A nanobody against a winged helix-turn-helix domain

The site on this winged helix-turn-helix domain-containing protein sets leucines and valines among glutamates and arginines, so a binder has to cover greasy patches without stranding the charges beside them. The structures and the direction of every change in binding were computed, and none was checked by experiment.

Target: MGGLSGMLKQKSSGNLNANETSSKTQCKMILTALRNGERLTQLLAYERFGCTRLGARIYDLKQQGHDIQRRMVTVARGKRVAEYFMNEVAE

Starting nanobody: EVQLVESGGGQVETGGSLRLSCQASGSGLSKFVRAWFRQRPGKEREFVATIYAFIGIITYGSSVKGRFTISRDNAKSTVYLQMNSLKPEDTAVYYCYAAWRGRESWGQGTQVTVSS

In silico complex, binder last:
């Protein structure tokens, strides 16, 4: 068993509001979406999950052992943003 | 609270077309991300298409890109999935989906069967 302090996600509770989901809940939603084959950017994660810091959630998921890939993609007006995804499992 | 109702499913031959509809009821619907997912026999639910509320970004799953088109009509609170060049591998229950900042709703699903 790991030596985690049993700490919950409360270390930055002052930044949450009534309309935002917790970082733990956001990680679950993001992981489920990636496992379903979706590709996520910061804008998409904000609109869909209320996630304001997708990179931080991806970091958390990678620390949990999930193999999440990142690439830069070009979106409207030539802007480049990070896109996150998981490779499909061969069937 | 958002409620979603799919329609337009059915049986069609390979190469055929179907159009699915998903009507939403509730408040604030124009803000919601709308999407289609599907669950093929014996498989996990998988992403088909998403249309985002702001900027109008549309994304597709790789297996349907070029064949399926998602669109929305905010006046009717309805999202469509036009499915062309259907293949037997497209046989699945199709679910519509709505989300806004972590609040999600799913439809009950509509069966699409593509025969050889």
């Amino acid at each position: 068993m790991g030596g985690l302090s049993g700490m919950l996600k409360q270390k930055s509770s002052g930044n949450l509001n009534a309309n935002e989901t917790s970082s733990k809940t956001q990680c679950k939603m993001i992981l489920t979406a990636l496992r379903n084959g979706e590709r996520l950017t910061q804008l998409l994660a904000y609109e869909r999950f209320g996630c304001t810091r997708l990179g931080a959630r991806i970091y958390d998921l990678k620390q949990q052992g999930h193999d999440i890939q990142r690439r830069m993609v070009t979106v409207a007006r030539g802007k480049r943003v990070a896109e996150y995804f998981m490779n499909e499992v061969a069937e | 609270e958002v409620q979603l109702v799919e329609s337009g499913g059915g049986q069609v031959e390979t190469g055929g077309s179907l159009r699915l509809s998903c009507q939403a009821s509730g408040s604030g619907l124009s803000k919601f991300v709308r999407a289609w997912f599907r669950q093929r026999p014996g498989k996990e639910r998988e992403f088909v298409a998403t249309i985002y509320a702001f900027i109008g970004i549309i994304t597709y799953g790789s297996s349907v890109k070029g064949r399926f088109t998602i669109s929305r009509d905010n006046a009717k609170s309805t999202v469509y999935l036009q499915m062309n060049s259907l293949k037997p591998e497209d046989t699945a229950v199709y679910y519509c989906y709505a989300a806004w900042r972590g609040r999600e709703s799913w439809g009950q699903g509509t069966q699409v069967t593509v025969s050889s």

Numbering is sequential along each chain, rather than by an antibody scheme, and every substitution was made in the nanobody.

The first trial put leucine in place of Glu104, a CDR3 residue with no steady target contact. Predicted affinity was far lower, and no reliable binding mode emerged. The contacts did not explain the loss.

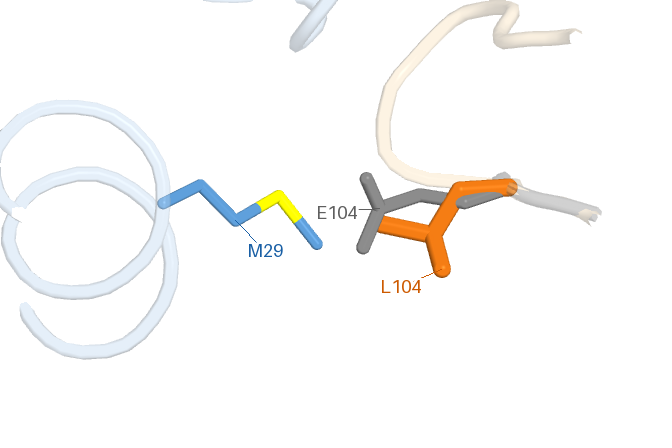
Leucine in place of Glu104, overlaid on the earlier pose near target Met29, with the old side chain gray, the new one orange and the target blue. Only one of the repeated predictions is pictured each time, with dashes for its possible hydrogen bonds; the description keeps to bonds found in a majority of the models.

Trial 2 put lysine in place of Tyr52, arginine in place of Tyr97 and asparagine in place of Gly102. Tyr52 in CDR2 lay against target Leu44 and Glu47. In CDR3, Tyr97 leaned on and hydrogen-bonded to target Arg48, whose backbone paired with that of Gly102. The calculation strongly disfavored the set, leaving its placement uncertain. Charges may have been poor replacements for the aromatic rings, though no substitution was isolated.

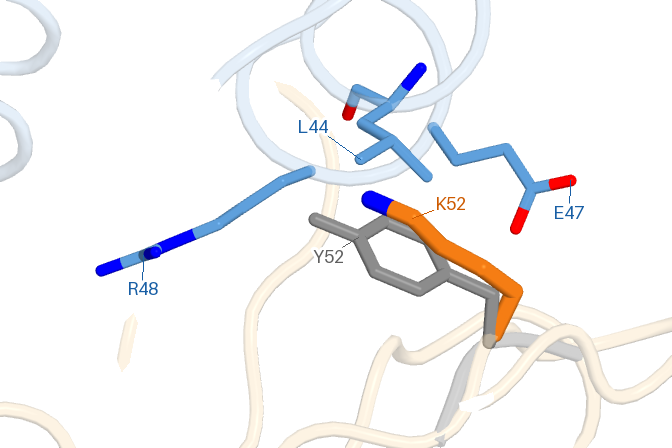
Lysine in place of Tyr52, overlaid on the earlier pose by target Leu44, Glu47 and Arg48.

Trial 3 placed aspartate in place of CDR2 Phe54, which rested on target Glu47, and glutamate in place of CDR3 Arg103, which had no lasting contact. The pair was predicted to impair binding. Without a dependable complex, the cause stayed open.

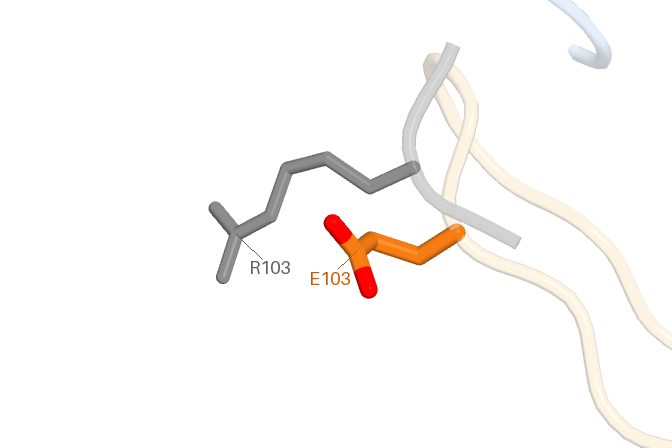
Glutamate in place of Arg103, with no target residue near enough to draw.

Trial 4 tried leucine in place of Tyr52, the cover for target Leu44 and Glu47, and tyrosine in place of Gly102, the backbone partner of target Arg48. Predicted affinity decreased sharply, and the nanobody found no clear position. Either the lost ring in CDR2 or the added bulk in CDR3 could have been responsible.

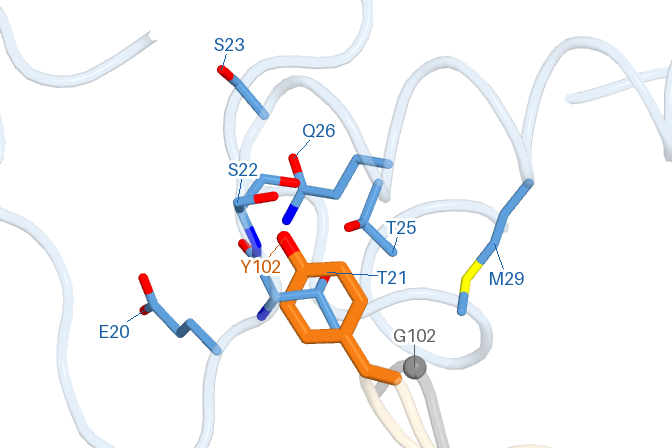
Tyrosine in place of Gly102, overlaid on the earlier pose near target Thr21, Gln26 and Met29.

Trial 5 altered two partners of target Arg48, with valine in place of Tyr97 and serine in place of Gly102. This was expected to hurt badly, and the docking was unreliable. Valine lacks tyrosine's reach and hydroxyl, but serine may have contributed too.

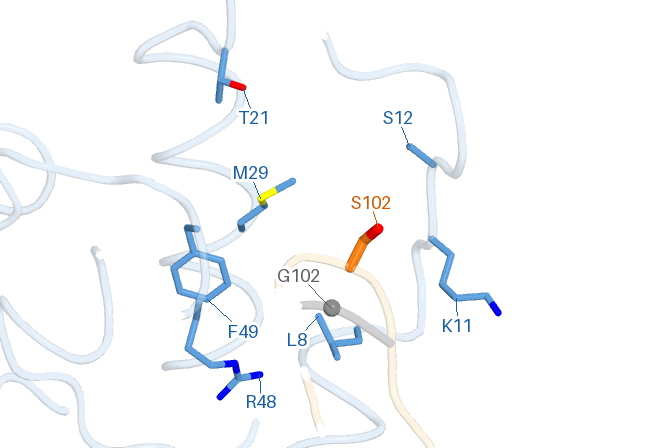
Serine in place of Gly102, near target Arg48 and Phe49.

Trial 6 combined lysine in place of CDR1 Phe32, tyrosine in place of CDR2 Ile57 and glutamate in place of Arg103. Only Ile57 had a steady contact, with target Leu44. Predicted affinity was higher, and this design became the current lead. Tyr57 lay on target Val75, while Lys32 and Glu103 made no steady contact. The nanobody's Val33 and Thr50 now met target Leu44, and its Tyr52 hydrogen-bonded to target Thr41. Broader cover of the hydrophobic patch was a plausible reason, though the credit could not be divided.

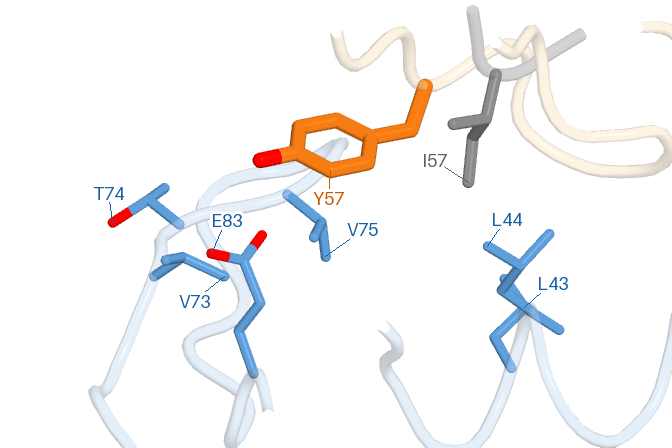
Tyrosine in place of Ile57, among target Leu44, Val73, Val75 and Glu83.

Trial 7 used lysine in place of CDR3 Arg101, which touched target Tyr46 and Gly50, hydrogen-bonded to the former and paired backbones with target Glu47. Predicted affinity was essentially unchanged, and the current lead stood. Lysine kept those contacts and added a backbone bond to target Arg48, suggesting that arginine's guanidinium group was dispensable.

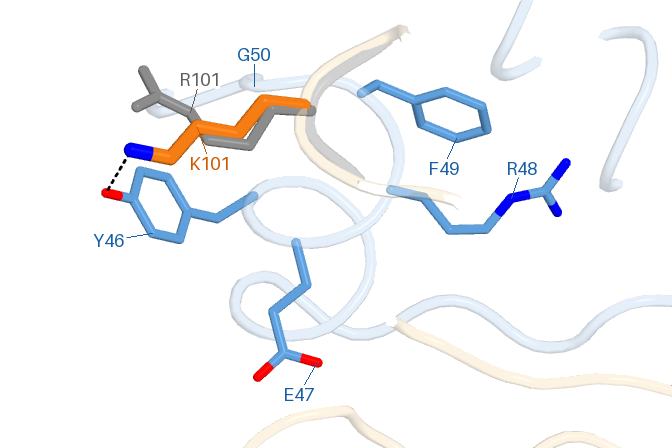
Lysine in place of Arg101, beside target Tyr46, Glu47 and Gly50.

Trial 8 brought proline in place of CDR1 Val33, valine in place of CDR2 Ile55 and lysine in place of Tyr57. On the target, Val33 touched Leu44, Glu47 and Arg48, Ile55 touched Leu43, Val75 and Ala76, and Tyr57 shared Val75. The combination was predicted to impair binding severely, with no settled arrangement. Disturbing so much nonpolar packing at once probably mattered.

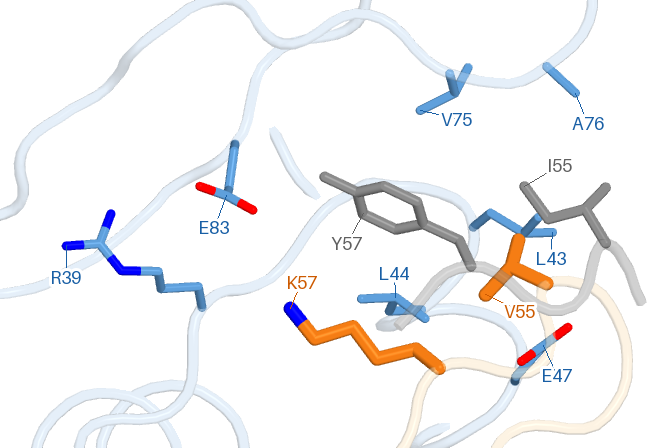
Valine in place of Ile55 and lysine in place of Tyr57, near target Leu43, Leu44 and Val75.

Trial 9 put isoleucine in place of Phe54, whose backbone hydrogen-bonded to target Glu47, and alanine in place of Gly102, still paired with target Arg48. Predicted affinity was much lower. No trustworthy complex formed, and either substitution might have upset a backbone bond.

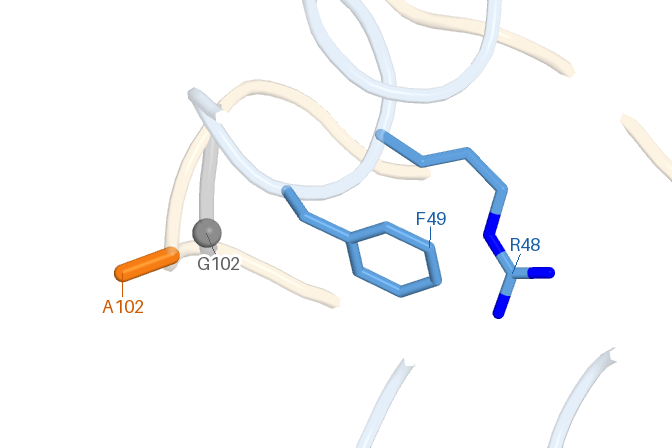
Alanine in place of Gly102, overlaid on the earlier pose by target Arg48 and Phe49.

Trial 10 tested only aspartate in place of Tyr57, the ring on target Val75. The calculation heavily disfavored it and could not place the nanobody securely. A short carboxylate would cover valine poorly and might repel nearby target Glu83.

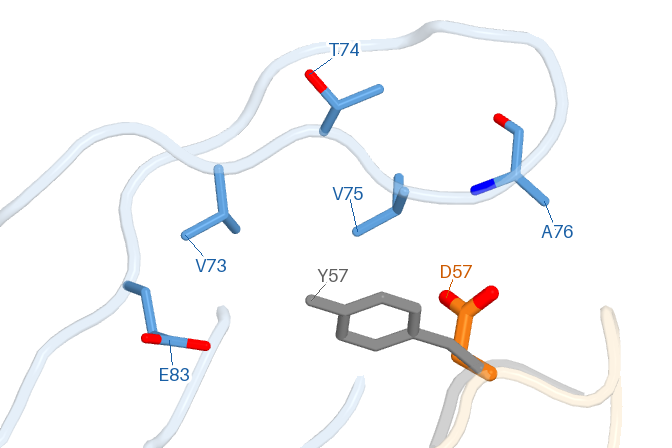
Aspartate in place of Tyr57, overlaid on the earlier pose near target Val75 and Glu83.

Trial 11 introduced threonine in place of Gly102, with its backbone bond to target Arg48. Predicted affinity decreased steeply, and the binding mode became uncertain. A branched side chain may have crowded the close approach of the two backbones.

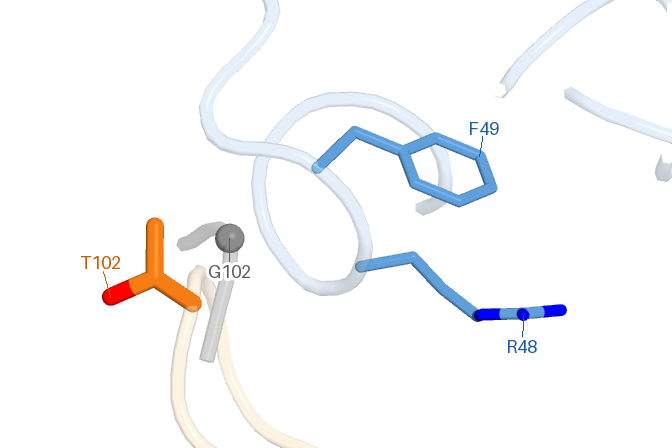
Threonine in place of Gly102, beside target Arg48 and Phe49.

Trial 12 made a smaller change at that same backbone contact, alanine in place of Gly102. It was expected to hurt greatly, again without a credible complex. Even a methyl group was costly, suggesting that the loop needed glycine's small size or its unusual backbone angles. This substitution alone could have accounted for trial 9.

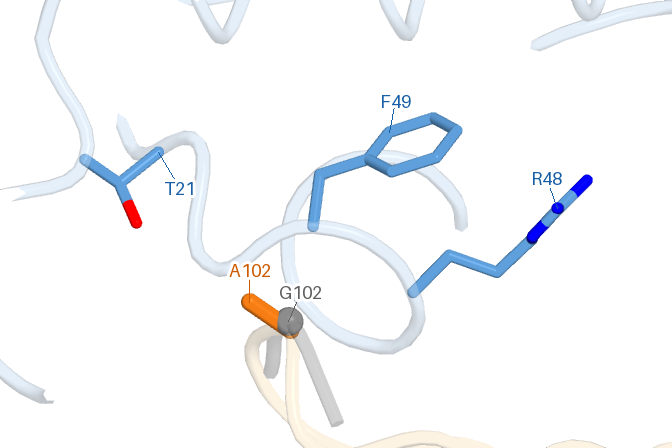
Alanine in place of Gly102, near target Thr21, Arg48 and Phe49.

Trial 13 put arginine in place of Ile55, arginine in place of Tyr97 and proline in place of Gly102. The isoleucine lay on target Leu43, Val75 and Ala76, and the other two held target Arg48. Predicted affinity was far lower, with no firm placement. Losing glycine may have sufficed, although the arginines also brought charge to a greasy patch and to a like-charged neighbor.

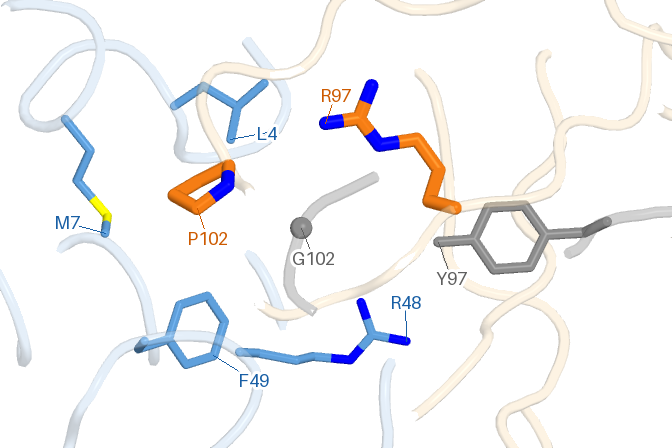
Proline in place of Gly102 and arginine in place of Tyr97, near target Arg48 and Phe49.

Trial 14 tried, on its own, aspartate in place of Phe54, whose backbone bonded to target Glu47. It was predicted to improve binding greatly and was carried into the current lead. Asp54 itself only grazed target Ala76, but the interface shifted. Target Glu47 gained packing from Lys32 and a hydrogen bond from Tyr52, and framework Arg45 made a backbone hydrogen bond to target Asn36. The nanobody's Tyr52 released target Thr41, its Ala53 released target Glu47, and its Ala99 left target Arg48.

Aspartate may have let CDR2 settle differently, perhaps helped by the charge of nearby target Arg77. The design in trial 3 had also carried Asp54 and Glu103, so the predicted benefit apparently depended on Lys32, Tyr57 or both.

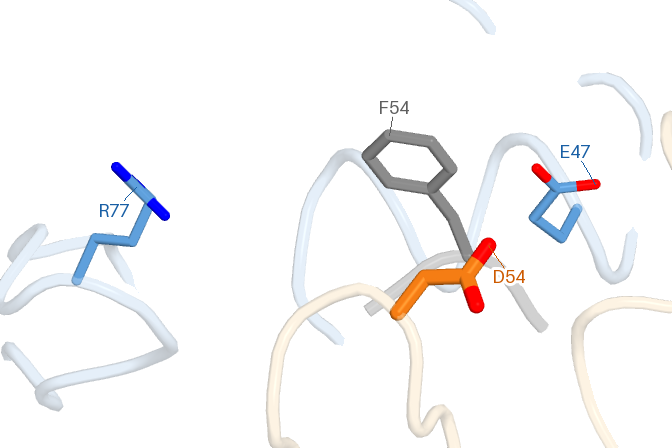
Aspartate in place of Phe54, near target Glu47 and Arg77.

Trial 15 used leucine in place of Ile55, serine in place of Tyr57 and glutamine in place of Gly102. Ile55 now touched target Leu43 and paired backbones with target Ala76. Tyr57 covered target Thr41, Leu44 and Val75 and hydrogen-bonded to target Glu83, while Gly102 paired with the backbone of target Glu47. The set was strongly disfavored by the calculation and yielded no reliable complex. Losing either the ring or the glycine was a likely cause.

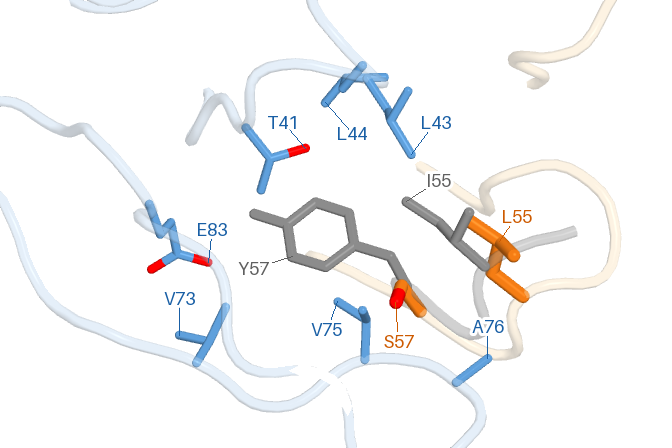
Serine in place of Tyr57 and leucine in place of Ile55, overlaid on the earlier pose near target Leu43, Val75 and Glu83.

Trial 16 returned to threonine in place of Gly102, now that its backbone partner was target Glu47. Predicted affinity decreased drastically, and the placement was doubtful. The apparent need for glycine had survived the shift in the interface.

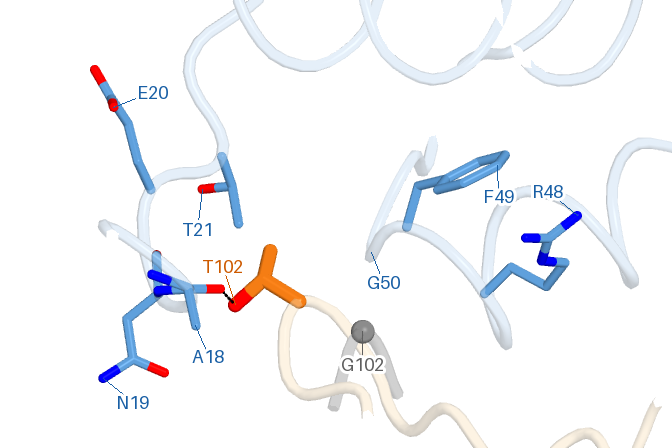
Threonine in place of Gly102, near target Arg48, Phe49 and Gly50.

Trial 17 put glutamine in place of CDR3 Trp100, which only brushed target Glu47, and glutamate in place of Arg101, which lay on target Tyr46 and bonded through its backbone to target Glu47. The pair was expected to help, and both were kept. The new residues made the same contacts, which therefore did not explain the gain. Backbone bonds and packing along the side chain's stem could presumably survive a reversal of charge.

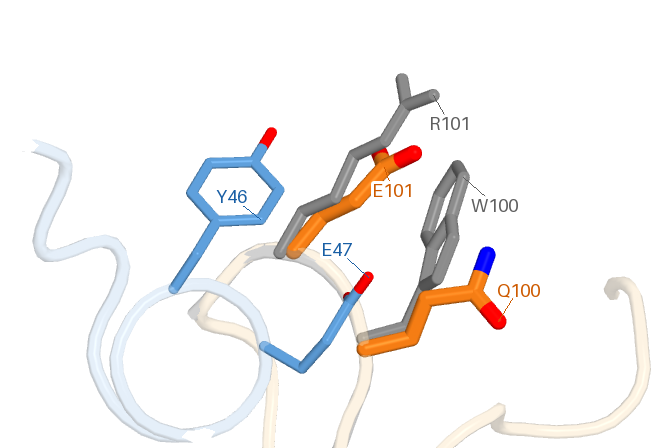
Glutamate in place of Arg101 and glutamine in place of Trp100, beside target Tyr46 and Glu47.

That design was the best overall, with a confidently modelled interface and far higher predicted affinity than the start. It carried Lys32, Asp54, Tyr57, Gln100, Glu101 and Glu103.

Final nanobody: EVQLVESGGGQVETGGSLRLSCQASGSGLSKKVRAWFRQRPGKEREFVATIYADIGYITYGSSVKGRFTISRDNAKSTVYLQMNSLKPEDTAVYYCYAAQEGEESWGQGTQVTVSS

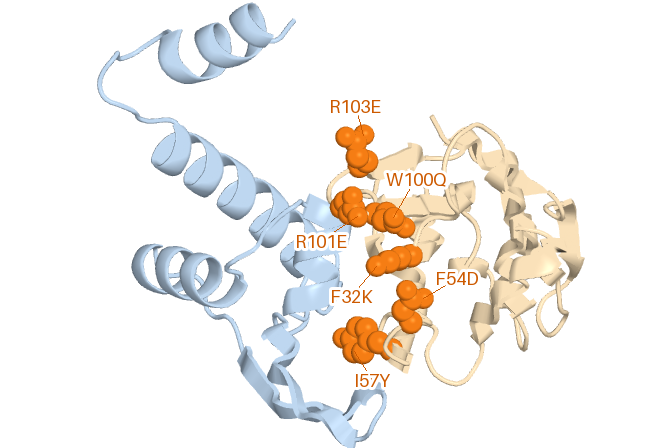
The final complex, with the target pale blue, the nanobody pale orange and the substituted side chains as orange spheres.

The predictions favored nonpolar cover for target Leu43, Leu44 and Val75, supplied by the nanobody's Val33, Thr50, Tyr52, Ile55 and Tyr57, with the last also hydrogen-bonding to target Glu83. Target Glu47 was the polar center, taking a salt bridge from Lys32, a hydrogen bond from Tyr52 and backbone bonds from Glu101 and Gly102. Tyr97 held target Arg48, and framework Arg45 and Phe47 secured target Asn36. Nanobody position 101 accepted long side chains of either charge, and aspartate was favored at 54 once Lys32 and Tyr57 were present. The calculations argued against replacing Gly102, putting aspartate at 57 or putting leucine at 104. Tyr52 and Tyr97 also looked worth keeping, though they were only ever changed together with the glycine.